# Antibody variants against the toxin HicA

The target is the toxin HicA from an Actinomycetes bacterium: MKKIEKSLRNLRNNPENAQFAELLAVCVYFFGKPHRHGGSHIVFRTGLLEDPRIVIQARGKSAMGYQVRQLLMLIDKMERDSSHD

The starting binder is an antibody Fv: VH: DVQLQESGPSLVKPSQTLSLTCSVTGDSITSGDWSWIRKFPGNRLEYMGYVGYDGDTYYNPSLKSRISITRDTSKNQYYLDLNSVTTEDTATYYCANFPLGYWGQGTLVTVSA VL: DIVLTQSPATLSVTPGNSVSLSCRASQSFKVILHWYQQKSHESPRLLIKYKRKRVSGIPSRFSGSGSGTDFTLSINSVETEDFGMYFCQQYFQQLRTFGGGTKLEIK

Computed backbone of the complex, before any changes:
């Protein structure tokens, strides 16, 4: 838990330069093992009714910045919904 | 407007396989994940598993290797097989599309000698 | 493993009064939590998603609240159509778990 909070902070601070391994680790923490992890695409089931899946793929060792932003938006949506009236 | 309907036998003997069908209208089963849930006497709900939009499956570990969920995309149906049933498997069985929150009406299956 | 504990098991109430139903989760971080209603002879229906968000068509007398491990479904001014079973349900890492339910019945 504490390690994931640090990883989330790192991804939020610098999404465009994130490592793919860190994006993957955060996805595994929140969503569990990927449901389909062959080939270049890795798919996670999010458990969100309106956003049921997220797909990530590496660009070399780097994460794609828009996928990091997608992950962060999903996590913020869960947190926002829990605190929103 | 998505509708789900369960069908299959209402009585199964112990040690047999319980087999149910869910017929889906109003959406393609390739568009989401399609689940089975059961409600025991005493009102406890148990999530059993799903077959996904891509054909992959997830099964509740409590059911181990007894459960199989399959689909036929040409019929827009998906299926539950639960092997080696006992009287403890007596329940109302529901199919559901959890991303959208739609449920079938449920079918009572009694496991009895 | 996440366990959901609902209390009370049965809640008797006179229509017009307000009630609160409790759901306690064994784990707190970013738990996705939903509330379902099941009336007699009906299928479950989703009432509240993501702890607080009412599903379209659900009356405003239903509300969800809570944080951490403690979650509450509130029903202001219970109506006769509200009697039935209420379940919380969590999702975490593809695992879906239901609470044991609270039966809301007429006093």
């Amino acid at each position: 838990m504490k390690k994931i909070e640090k990883s989330l902070r790192n991804l939020r601070n610098n999404p465009e330069n994130a490592q793919f391994a860190e994006l993957l680790a955060v996805c595994v923490y929140f969503f569990g093992k990927p449901h389909r992890h062959g080939g270049s695409h890795i798919v996670f089931r999010t458990g969100l009714l309106e956003d049921p899946r997220i797909v990530i793929q590496a660009r070399g060792k780097s994460a794609m910045g828009y996928q990091v932003r997608q992950l962060l938006m999903l996590i913020d949506k869960m947190e926002r919904d829990s605190s929103h009236d | 407007d998505v509708q789900l309907q369960e069908s299959g036998p209402s009585l199964v003997k112990p040690s047999q396989t319980l087999s149910l069908t869910c017929s889906v209208t109003g959406d393609s089963i390739t568009s989401g994940d399609w689940s089975w849930i059961r409600k025991f006497p005493g009102n406890r709900l148990e999530y059993m598993g799903y077959v996904g939009y891509d054909g992959d499956t997830y099964y509740n570990p409590s059911l181990k290797s007894r459960i199989s969920i399959t689909r036929d995309t040409s019929k827009n149906q998906y299926y539950l097989d639960l092997n080696s049933v006992t009287t403890e498997d007596t329940a109302t069985y529901y199919c559901a599309n959890f991303p959208l929150g739609y449920w079938g009406q449920g079918t009572l299956v009694t496991v009895s000698a | 493993d996440i366990v959901l504990t609902q209390s009370p098991a049965t809640l008797s109430v006179t229509p017009g009064n307000s009630v609160s139903l409790s759901c306690r989760a064994s784990q707190s971080f970013k738990v996705i939590l939903h509330w379902y209603q099941q009336k007699s002879h009906e299928s479950p229906r989703l009432l509240i998603k993501y702890k607080r968000k009412r599903v379209s068509g659900i009356p405003s007398r239903f509300s969800g609240s809570g944080s951490g491990t403690d979650f509450t479904l509130s029903i202001n001014s219970v109506e006769t159509e509200d009697f039935g079973m209420y379940f919380c349900q969590q999702y975490f890492q593809q695992l879906r778990t239901f609470g044991g339910g609270t039966k809301l019945e007429i006093k």

Residues are numbered sequentially along each chain. Binder residues are marked VH or VL, and unmarked ones belong to HicA. Every structure and outcome here is a computed prediction, with no assay behind it.

The site spans a strand region containing His35, Arg36, Arg45 and Arg53, a loop from Thr46 to Glu50, and helical surface around Phe30 and Met78. At the start, aspartates and tyrosines of VH face the strands, while VL covers the loop and helices. Each mutant is built on the running best and compared with it.

## Mutant 1

VH glycine 52 goes to glutamate, VH threonine 57 to glutamine, VL phenylalanine 29 to glutamate and VL arginine 52 to serine. The mutant scores far below the starting design and has no reliable placement on HicA. VL Phe29 lies against Met1, Glu5, Tyr29 and Phe30, while the other three original residues hardly reach the target. Replacing that ring with an acid near Glu5 is a plausible cause, though the swaps are not separated.

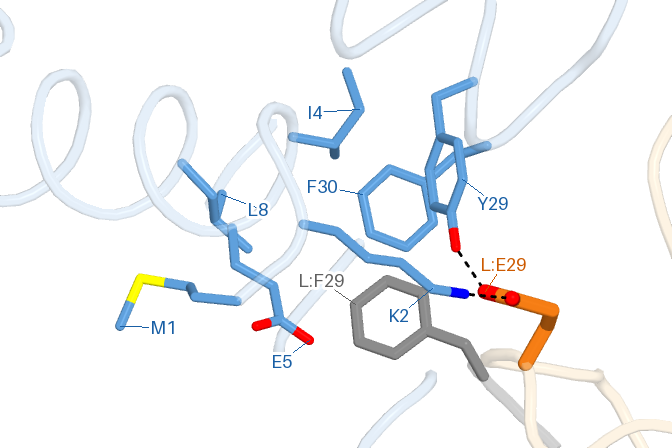
VL phenylalanine 29 to glutamate near Glu5, Tyr29 and Phe30, with the old side chain gray, the new one orange and target residues blue. Dashes in these pictures mark polar contacts in a single prediction; only those that persist from model to model count as bonds in the text.

## Mutant 2

With VH tyrosine 53 to aspartate and VL arginine 52 to lysine, the design scores level with the start, which stays the running best. VH Asp53 forms salt bridges with Arg45 and Arg53, where the tyrosine rested against them, and VL Lys52 pairs with Asp81. Meanwhile, VL Tyr50 loses its hydrogen bond to Glu50. The gains and losses may cancel.

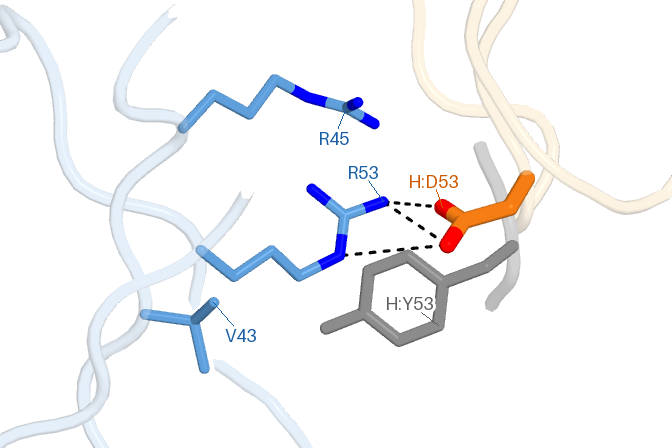
VH tyrosine 53 to aspartate beside Arg45 and Arg53.

## Mutant 3

The swaps are VL phenylalanine 92 to leucine and VL glutamine 93 to aspartate. This pair scores below the start, and its position on the target is uncertain. VL Gln93 hydrogen bonds to the Tyr29 backbone and touches Phe31 and Gly32, while VL Phe92 only grazes Tyr29 and Phe30. Aspartate is shorter and lacks the amide donor, so it probably cannot keep that bond.

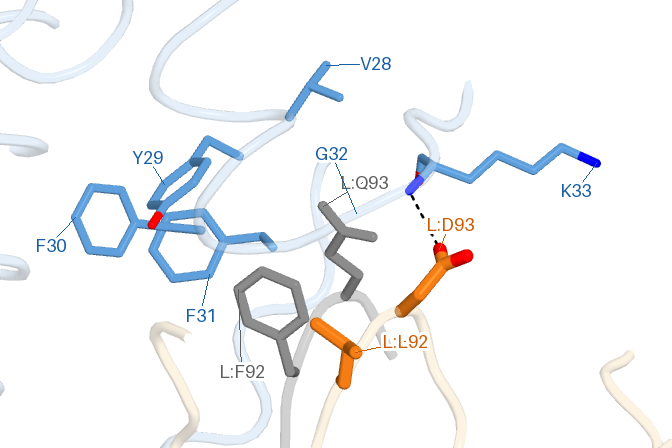
VL phenylalanine 92 to leucine and glutamine 93 to aspartate near Tyr29, Phe30, Phe31 and Gly32.

## Mutant 4

VH proline 99 to leucine, together with VL lysine 30 to tyrosine, scores above the start and becomes the running best. VH Leu99 reaches Leu49 and Pro52, where proline only brushed Leu49. VL Tyr30 gives up the lysine's salt bridge with Glu79 but lies across Leu8, Phe30, Ile75 and Glu79. Both swaps add nonpolar contact, which together seems to outweigh the lost charge pair.

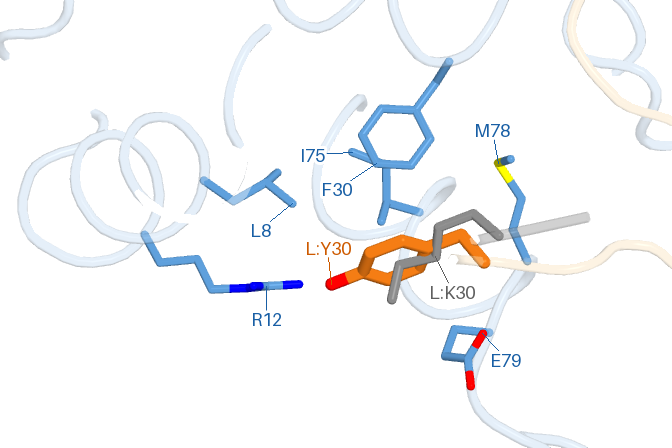
VL lysine 30 to tyrosine among Leu8, Phe30, Ile75 and Glu79.

## Mutant 5

Here VH tyrosine 50 goes to glutamate, VL phenylalanine 29 to tyrosine, VL tyrosine 30 to leucine and VL tyrosine 50 to methionine. The result scores below the running best. VH Glu50 makes a salt bridge with Arg45 in place of a ring contact and hydrogen bond. VL Met50 still touches Leu48 but loses the hydrogen bonds to Glu50 and the Leu49 backbone. VL Tyr29 keeps only the target's Tyr29, and VL Leu30 lets go of Leu8 and Ile75. The new charge pair apparently does not cover these losses.

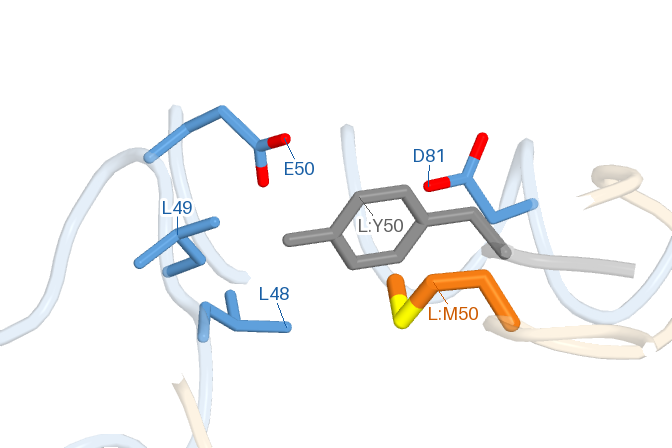
VL tyrosine 50 to methionine beside Leu48, Leu49, Glu50 and Asp81.

## Mutant 6

This mutant combines VH glycine 52 to serine, VH aspartate 54 to leucine, VH leucine 99 to isoleucine and VL glutamine 94 to leucine. It scores far below the running best. VH Leu54 touches His37 but forfeits a salt bridge with Arg45 and a hydrogen bond to His35. VL Leu94 trades a bond to the Lys33 backbone for contact with Arg45, and VH Ile99 misses Pro52. Leucines seem poor partners for this polar, basic face.

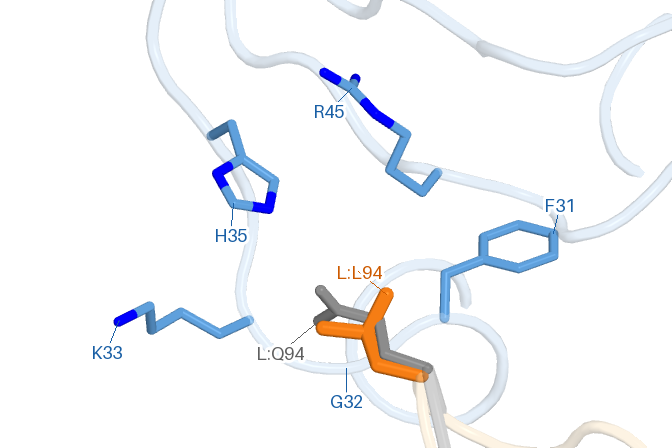
VL glutamine 94 to leucine near Lys33, His35 and Arg45.

## Mutant 7

Four swaps fall in VL: valine 31 to isoleucine, isoleucine 32 to tyrosine, tyrosine 91 to asparagine and arginine 96 to tyrosine. The design scores above the running best and replaces it.

The binder shifts on the target. VL Ile31 meets Leu48, Met78, Asp81 and Ser82, where valine only grazed Met78. VL Tyr32 keeps the isoleucine's contacts and adds a hydrogen bond to the Thr46 backbone. VL Asn91 bonds to the Gly47 backbone, while VL position 96 stays out of steady contact. Elsewhere, VL Tyr50 and VL Lys51 gain backbone bonds to Gly47 and Asp81, and VL Phe29 leaves Tyr29 and Phe30. The smaller residue at VL 91 may make room for the new ring at VL 32.

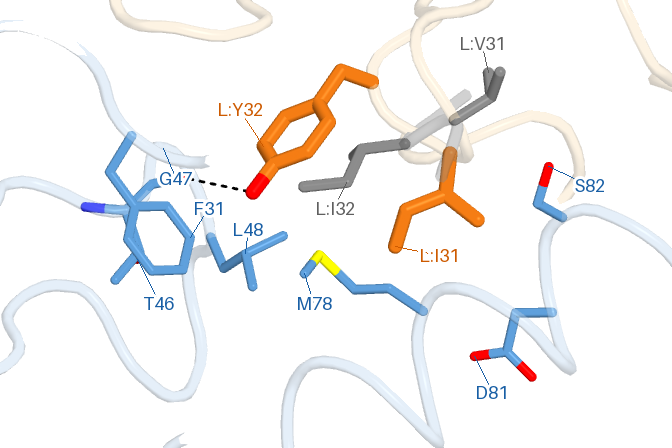
VL valine 31 to isoleucine and isoleucine 32 to tyrosine near Thr46, Gly47, Leu48 and Met78.

## Mutant 8

VH glycine 52 goes to alanine, with three reversions: VH leucine 99 to proline, VL isoleucine 31 to valine and VL asparagine 91 to tyrosine. Together they score far below the running best. The binder moves again, and VL Val31 loses the patch around Leu48 and Met78. VL Tyr91 bonds to the Arg45 backbone instead of Gly47, and VH Tyr53 comes away from Arg45 and Arg53. Tyrosines at both VL 32 and VL 91 may crowd the same target loop.

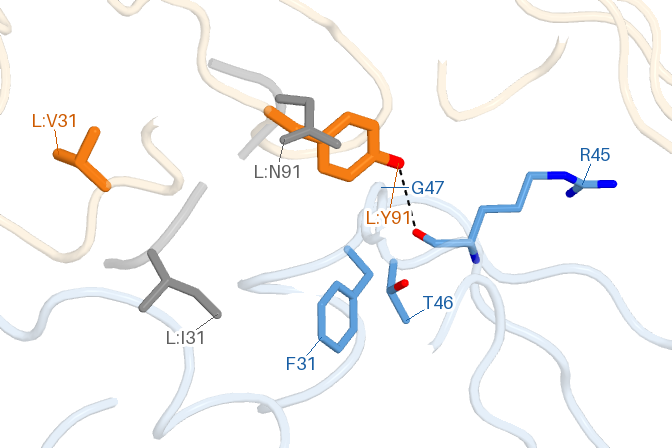
VL isoleucine 31 to valine and asparagine 91 to tyrosine near Arg45, Thr46 and Gly47, with the old binder laid onto the new pose.

## Mutant 9

Changing VL tyrosine 30 to aspartate and VL asparagine 91 to serine scores far below the running best, with no dependable binding arrangement. The tyrosine rests on Phe30, Glu79 and Ser82, so the swap removes a ring and puts negative charge near an acidic helix. Serine may also be too short to reach the Gly47 backbone.

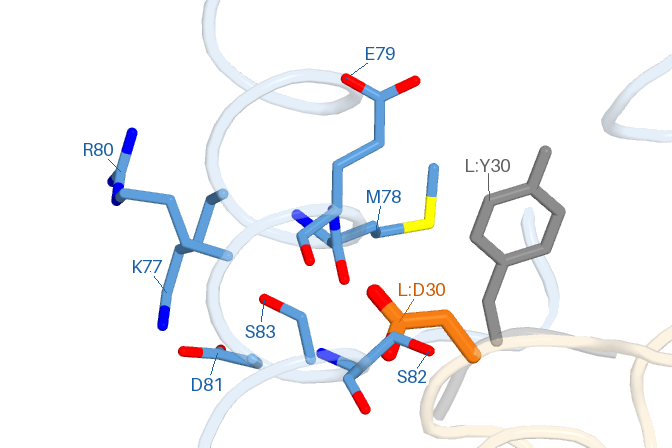
VL tyrosine 30 to aspartate near Glu79, Asp81 and Ser82, with the variant laid onto the earlier design's pose.

## Mutant 10

VH aspartate 33 to glycine is paired with VL lysine 51 to serine. The mutant scores far below the running best and cannot be placed with confidence. Each swap removes a salt bridge, VH Asp33 with Arg45 and VL Lys51 with Asp85. The lysine also donates hydrogen bonds to the backbone of Asp81, Ser82 and His84, where a helix ends and exposed carbonyls suit a positive charge. Either loss could be responsible.

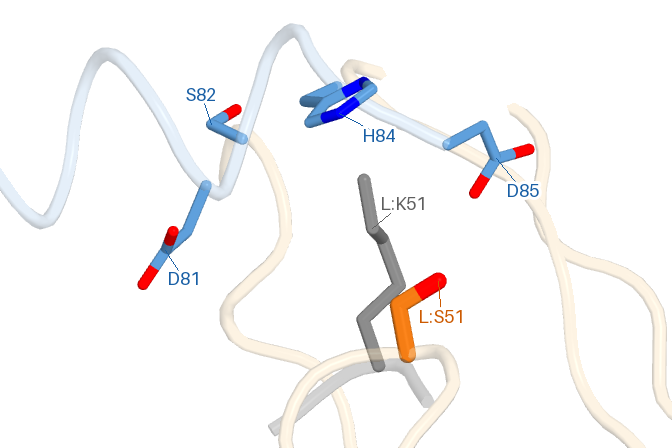
VL lysine 51 to serine near Asp81, Ser82, His84 and Asp85, with the variant laid onto the earlier design's pose.

## Mutant 11

Next come VH aspartate 56 to glutamate and VL isoleucine 31 to asparagine, which score below the running best. The longer acid still touches His35 but no longer hydrogen bonds to it. VL Asn31 loses Leu48 and Met78 and only skims Asp81 and Ser82. As in mutant 8, losing the isoleucine leaves this nonpolar patch less covered, and a new salt bridge from VL Arg52 to Asp85 does not appear to compensate.

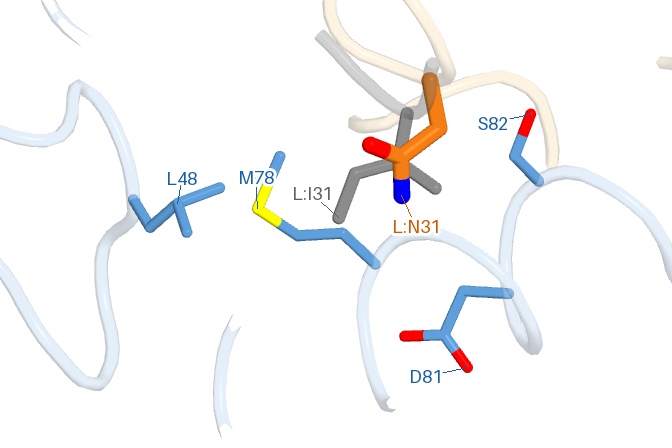
VL isoleucine 31 to asparagine beside Leu48, Met78, Asp81 and Ser82.

## Mutant 12

With VH glycine 32 to asparagine and VH phenylalanine 98 to glutamine, the design scores above the running best, and both swaps carry forward. Neither position has steady contact with HicA before or after. VH Asp33 and VH Leu99 even ease away from Arg45 and Leu49, although the aspartate keeps its salt bridge. The contacts do not explain the gain, and an effect on loop shape is only a guess.

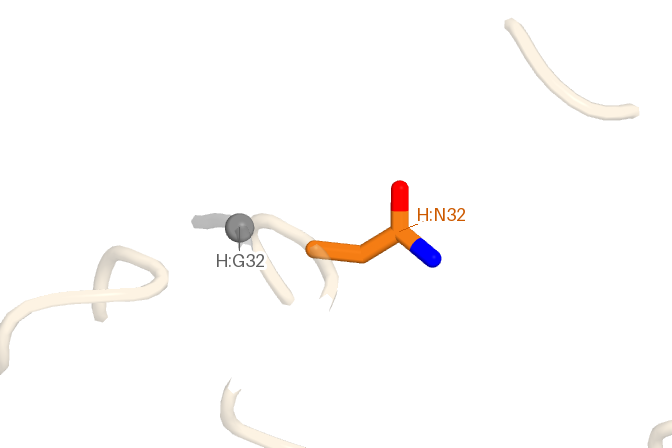
VH glycine 32 to asparagine, with no target residue close enough to draw.

## Mutant 13

VH glycine 101 to serine and VL valine 55 to glutamate together score below the running best. Both positions stay clear of the target, so any effect is presumably indirect. VH Asp33 and VH Leu99 regain the contacts lost in mutant 12. However, Arg45 loses its hydrogen bond with VH Tyr50 and its salt bridge with VH Asp56, and VH Leu100 leaves Leu49.

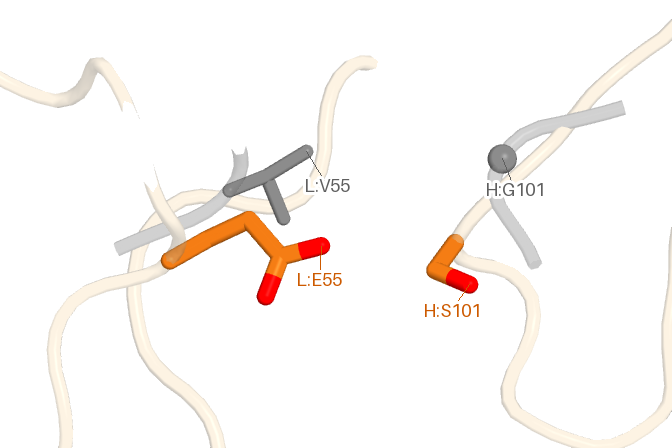
VH glycine 101 to serine and VL valine 55 to glutamate, with no target residue close enough to draw.

## Mutant 14

This design takes VH tyrosine 50 to valine, VL tyrosine 30 to lysine, VL tyrosine 50 to threonine and VL lysine 51 to serine. It scores far below the running best, and no trustworthy complex emerges. The swaps remove the rings that meet Arg45, Phe30 and the stretch from Gly47 to Leu49, along with the lysine at the helix end. With so many anchors changed, no single swap can be blamed.

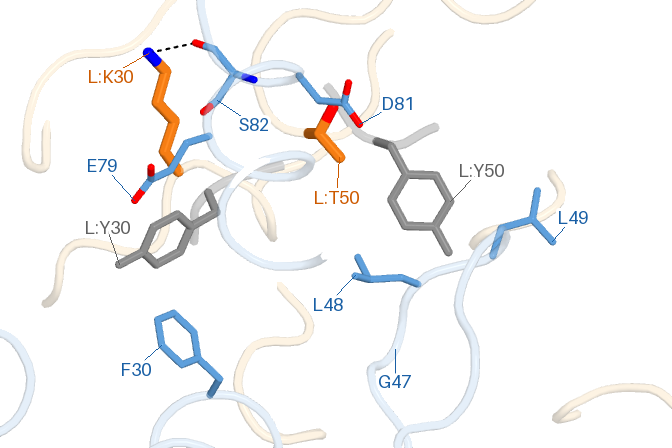
VL tyrosine 50 to threonine and tyrosine 30 to lysine near Phe30, Gly47, Leu48, Leu49 and Glu79.

## Mutant 15

VL phenylalanine 29 to valine, with VL leucine 95 to lysine, scores on a par with the running best and is not kept. Neither position holds a steady contact in either design. The backbone of VL Gly68 gains a hydrogen bond to Ser82, while VH Tyr50 loses its bond to Arg45. Although VL Phe29 is part of the starting interface, it seems dispensable in the shifted pose.

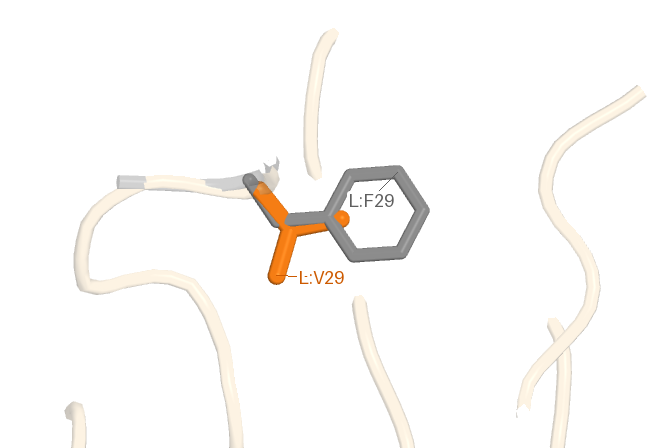
VL phenylalanine 29 to valine, with no target residue close enough to draw.

## Mutant 16

VL phenylalanine 29 to valine returns, now with VL arginine 52 to serine. The mutant scores about even with the running best, which stays in place. The serine gives up the arginine's contact with Asp85, and VL Tyr30 picks up Met78. Lysine at VL 52 also came with little change in mutant 2, suggesting a tolerant position.

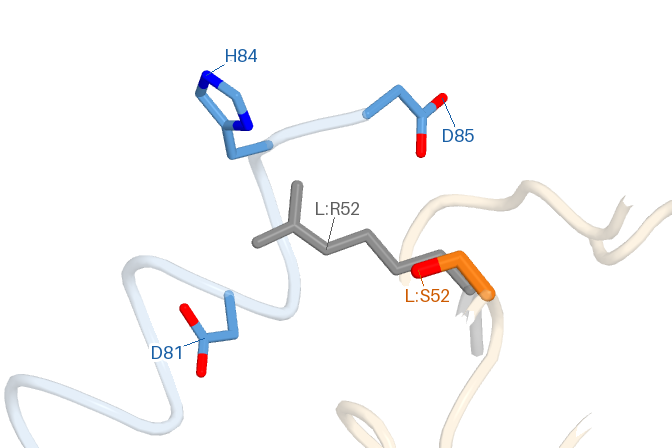
VL arginine 52 to serine near Asp81, His84 and Asp85.

## Mutant 17

The swaps are VH tyrosine 50 to tryptophan and VH leucine 99 to tyrosine, and they score far below the running best. VH Trp50 still lies against Arg45 but loses the hydrogen bond. VH Tyr99 spreads over Gly47, Leu48 and Leu49, where leucine only brushed Leu49. In turn, VH Leu100 loses Leu49, VL Tyr30 loses Ser82 and VL Ile31 loses Asp81. The added bulk may displace neighbours that already fit.

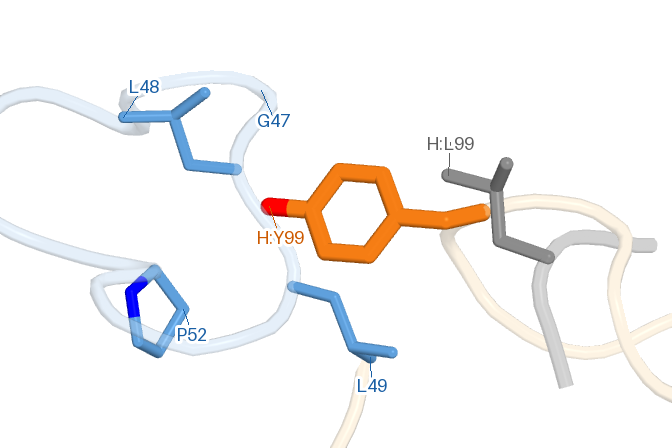
VH leucine 99 to tyrosine beside Gly47, Leu48, Leu49 and Pro52.

## Mutant 18

VH aspartate 33 goes to serine, VH threonine 57 to isoleucine, VH leucine 99 to methionine and VL lysine 53 to asparagine. The combination scores far below the running best. None of the new residues holds a steady contact. The VH 33 salt bridge with Arg45 disappears, VH Tyr50 leaves Arg45, and VH Tyr53 leaves Arg53. Removing the like charge of VL Lys53 near Lys77 might help in isolation, but the weakened hold on the arginines probably dominates.

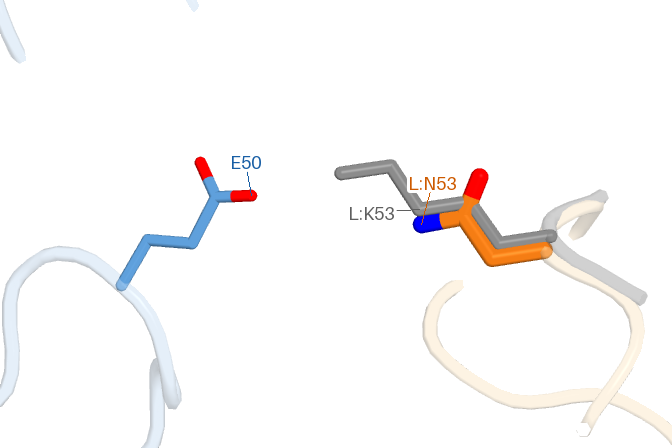
VL lysine 53 to asparagine near Glu50.

## The best design

Mutant 12 is the overall best, scoring far above the start with a confidently predicted interface. It carries VH Asn32, Gln98 and Leu99, and VL Tyr30, Ile31, Tyr32, Asn91 and Tyr96.

Its sequences are: VH: DVQLQESGPSLVKPSQTLSLTCSVTGDSITSNDWSWIRKFPGNRLEYMGYVGYDGDTYYNPSLKSRISITRDTSKNQYYLDLNSVTTEDTATYYCANQLLGYWGQGTLVTVSA VL: DIVLTQSPATLSVTPGNSVSLSCRASQSFYIYLHWYQQKSHESPRLLIKYKRKRVSGIPSRFSGSGSGTDFTLSINSVETEDFGMYFCQQNFQQLYTFGGGTKLEIK

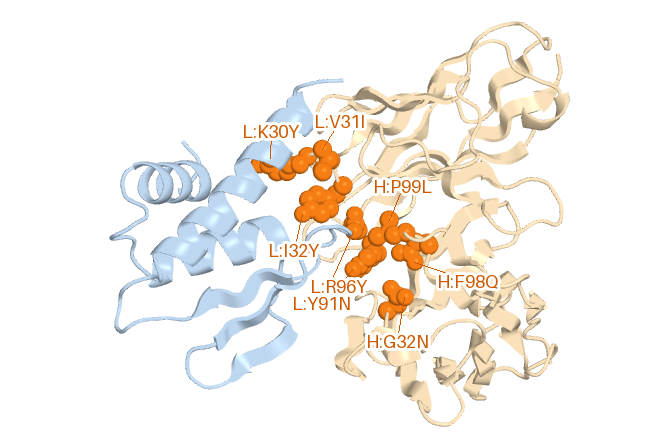
The whole final complex, with HicA pale blue, the binder pale orange and side chains that differ from the start as orange spheres.

## What the predictions favor against HicA

On the basic strands, the predictions favor acids and tyrosines around Arg45. VH Asp33, Asp54 and Asp56 all pair with it, with VH Asp54 also reaching Arg36 and VH Asp56 reaching His35. VH Tyr50 adds a ring and a hydrogen bond, while VH 53 appears to accept tyrosine or aspartate.

Along Thr46 to Leu49, they favor side chains that bond to exposed backbone: VL Tyr32, VL Tyr50 and the compact VL Asn91, with VH Leu100 against Leu49. The helices suit a ring at VL 30, isoleucine at VL 31 against Met78, a glutamine at VL 93 for the Tyr29 backbone, and lysine at VL 51 for the helix end and Asp85. VL 29, 52 and 95 look tolerant in the final pose.

The predictions disfavor removing the acids around Arg45, placing an acid at VL 30 or 93, shortening VL 31 or 51, and crowding the target loop with further large rings. Every mutant changes several residues, so these preferences are inferred from combinations.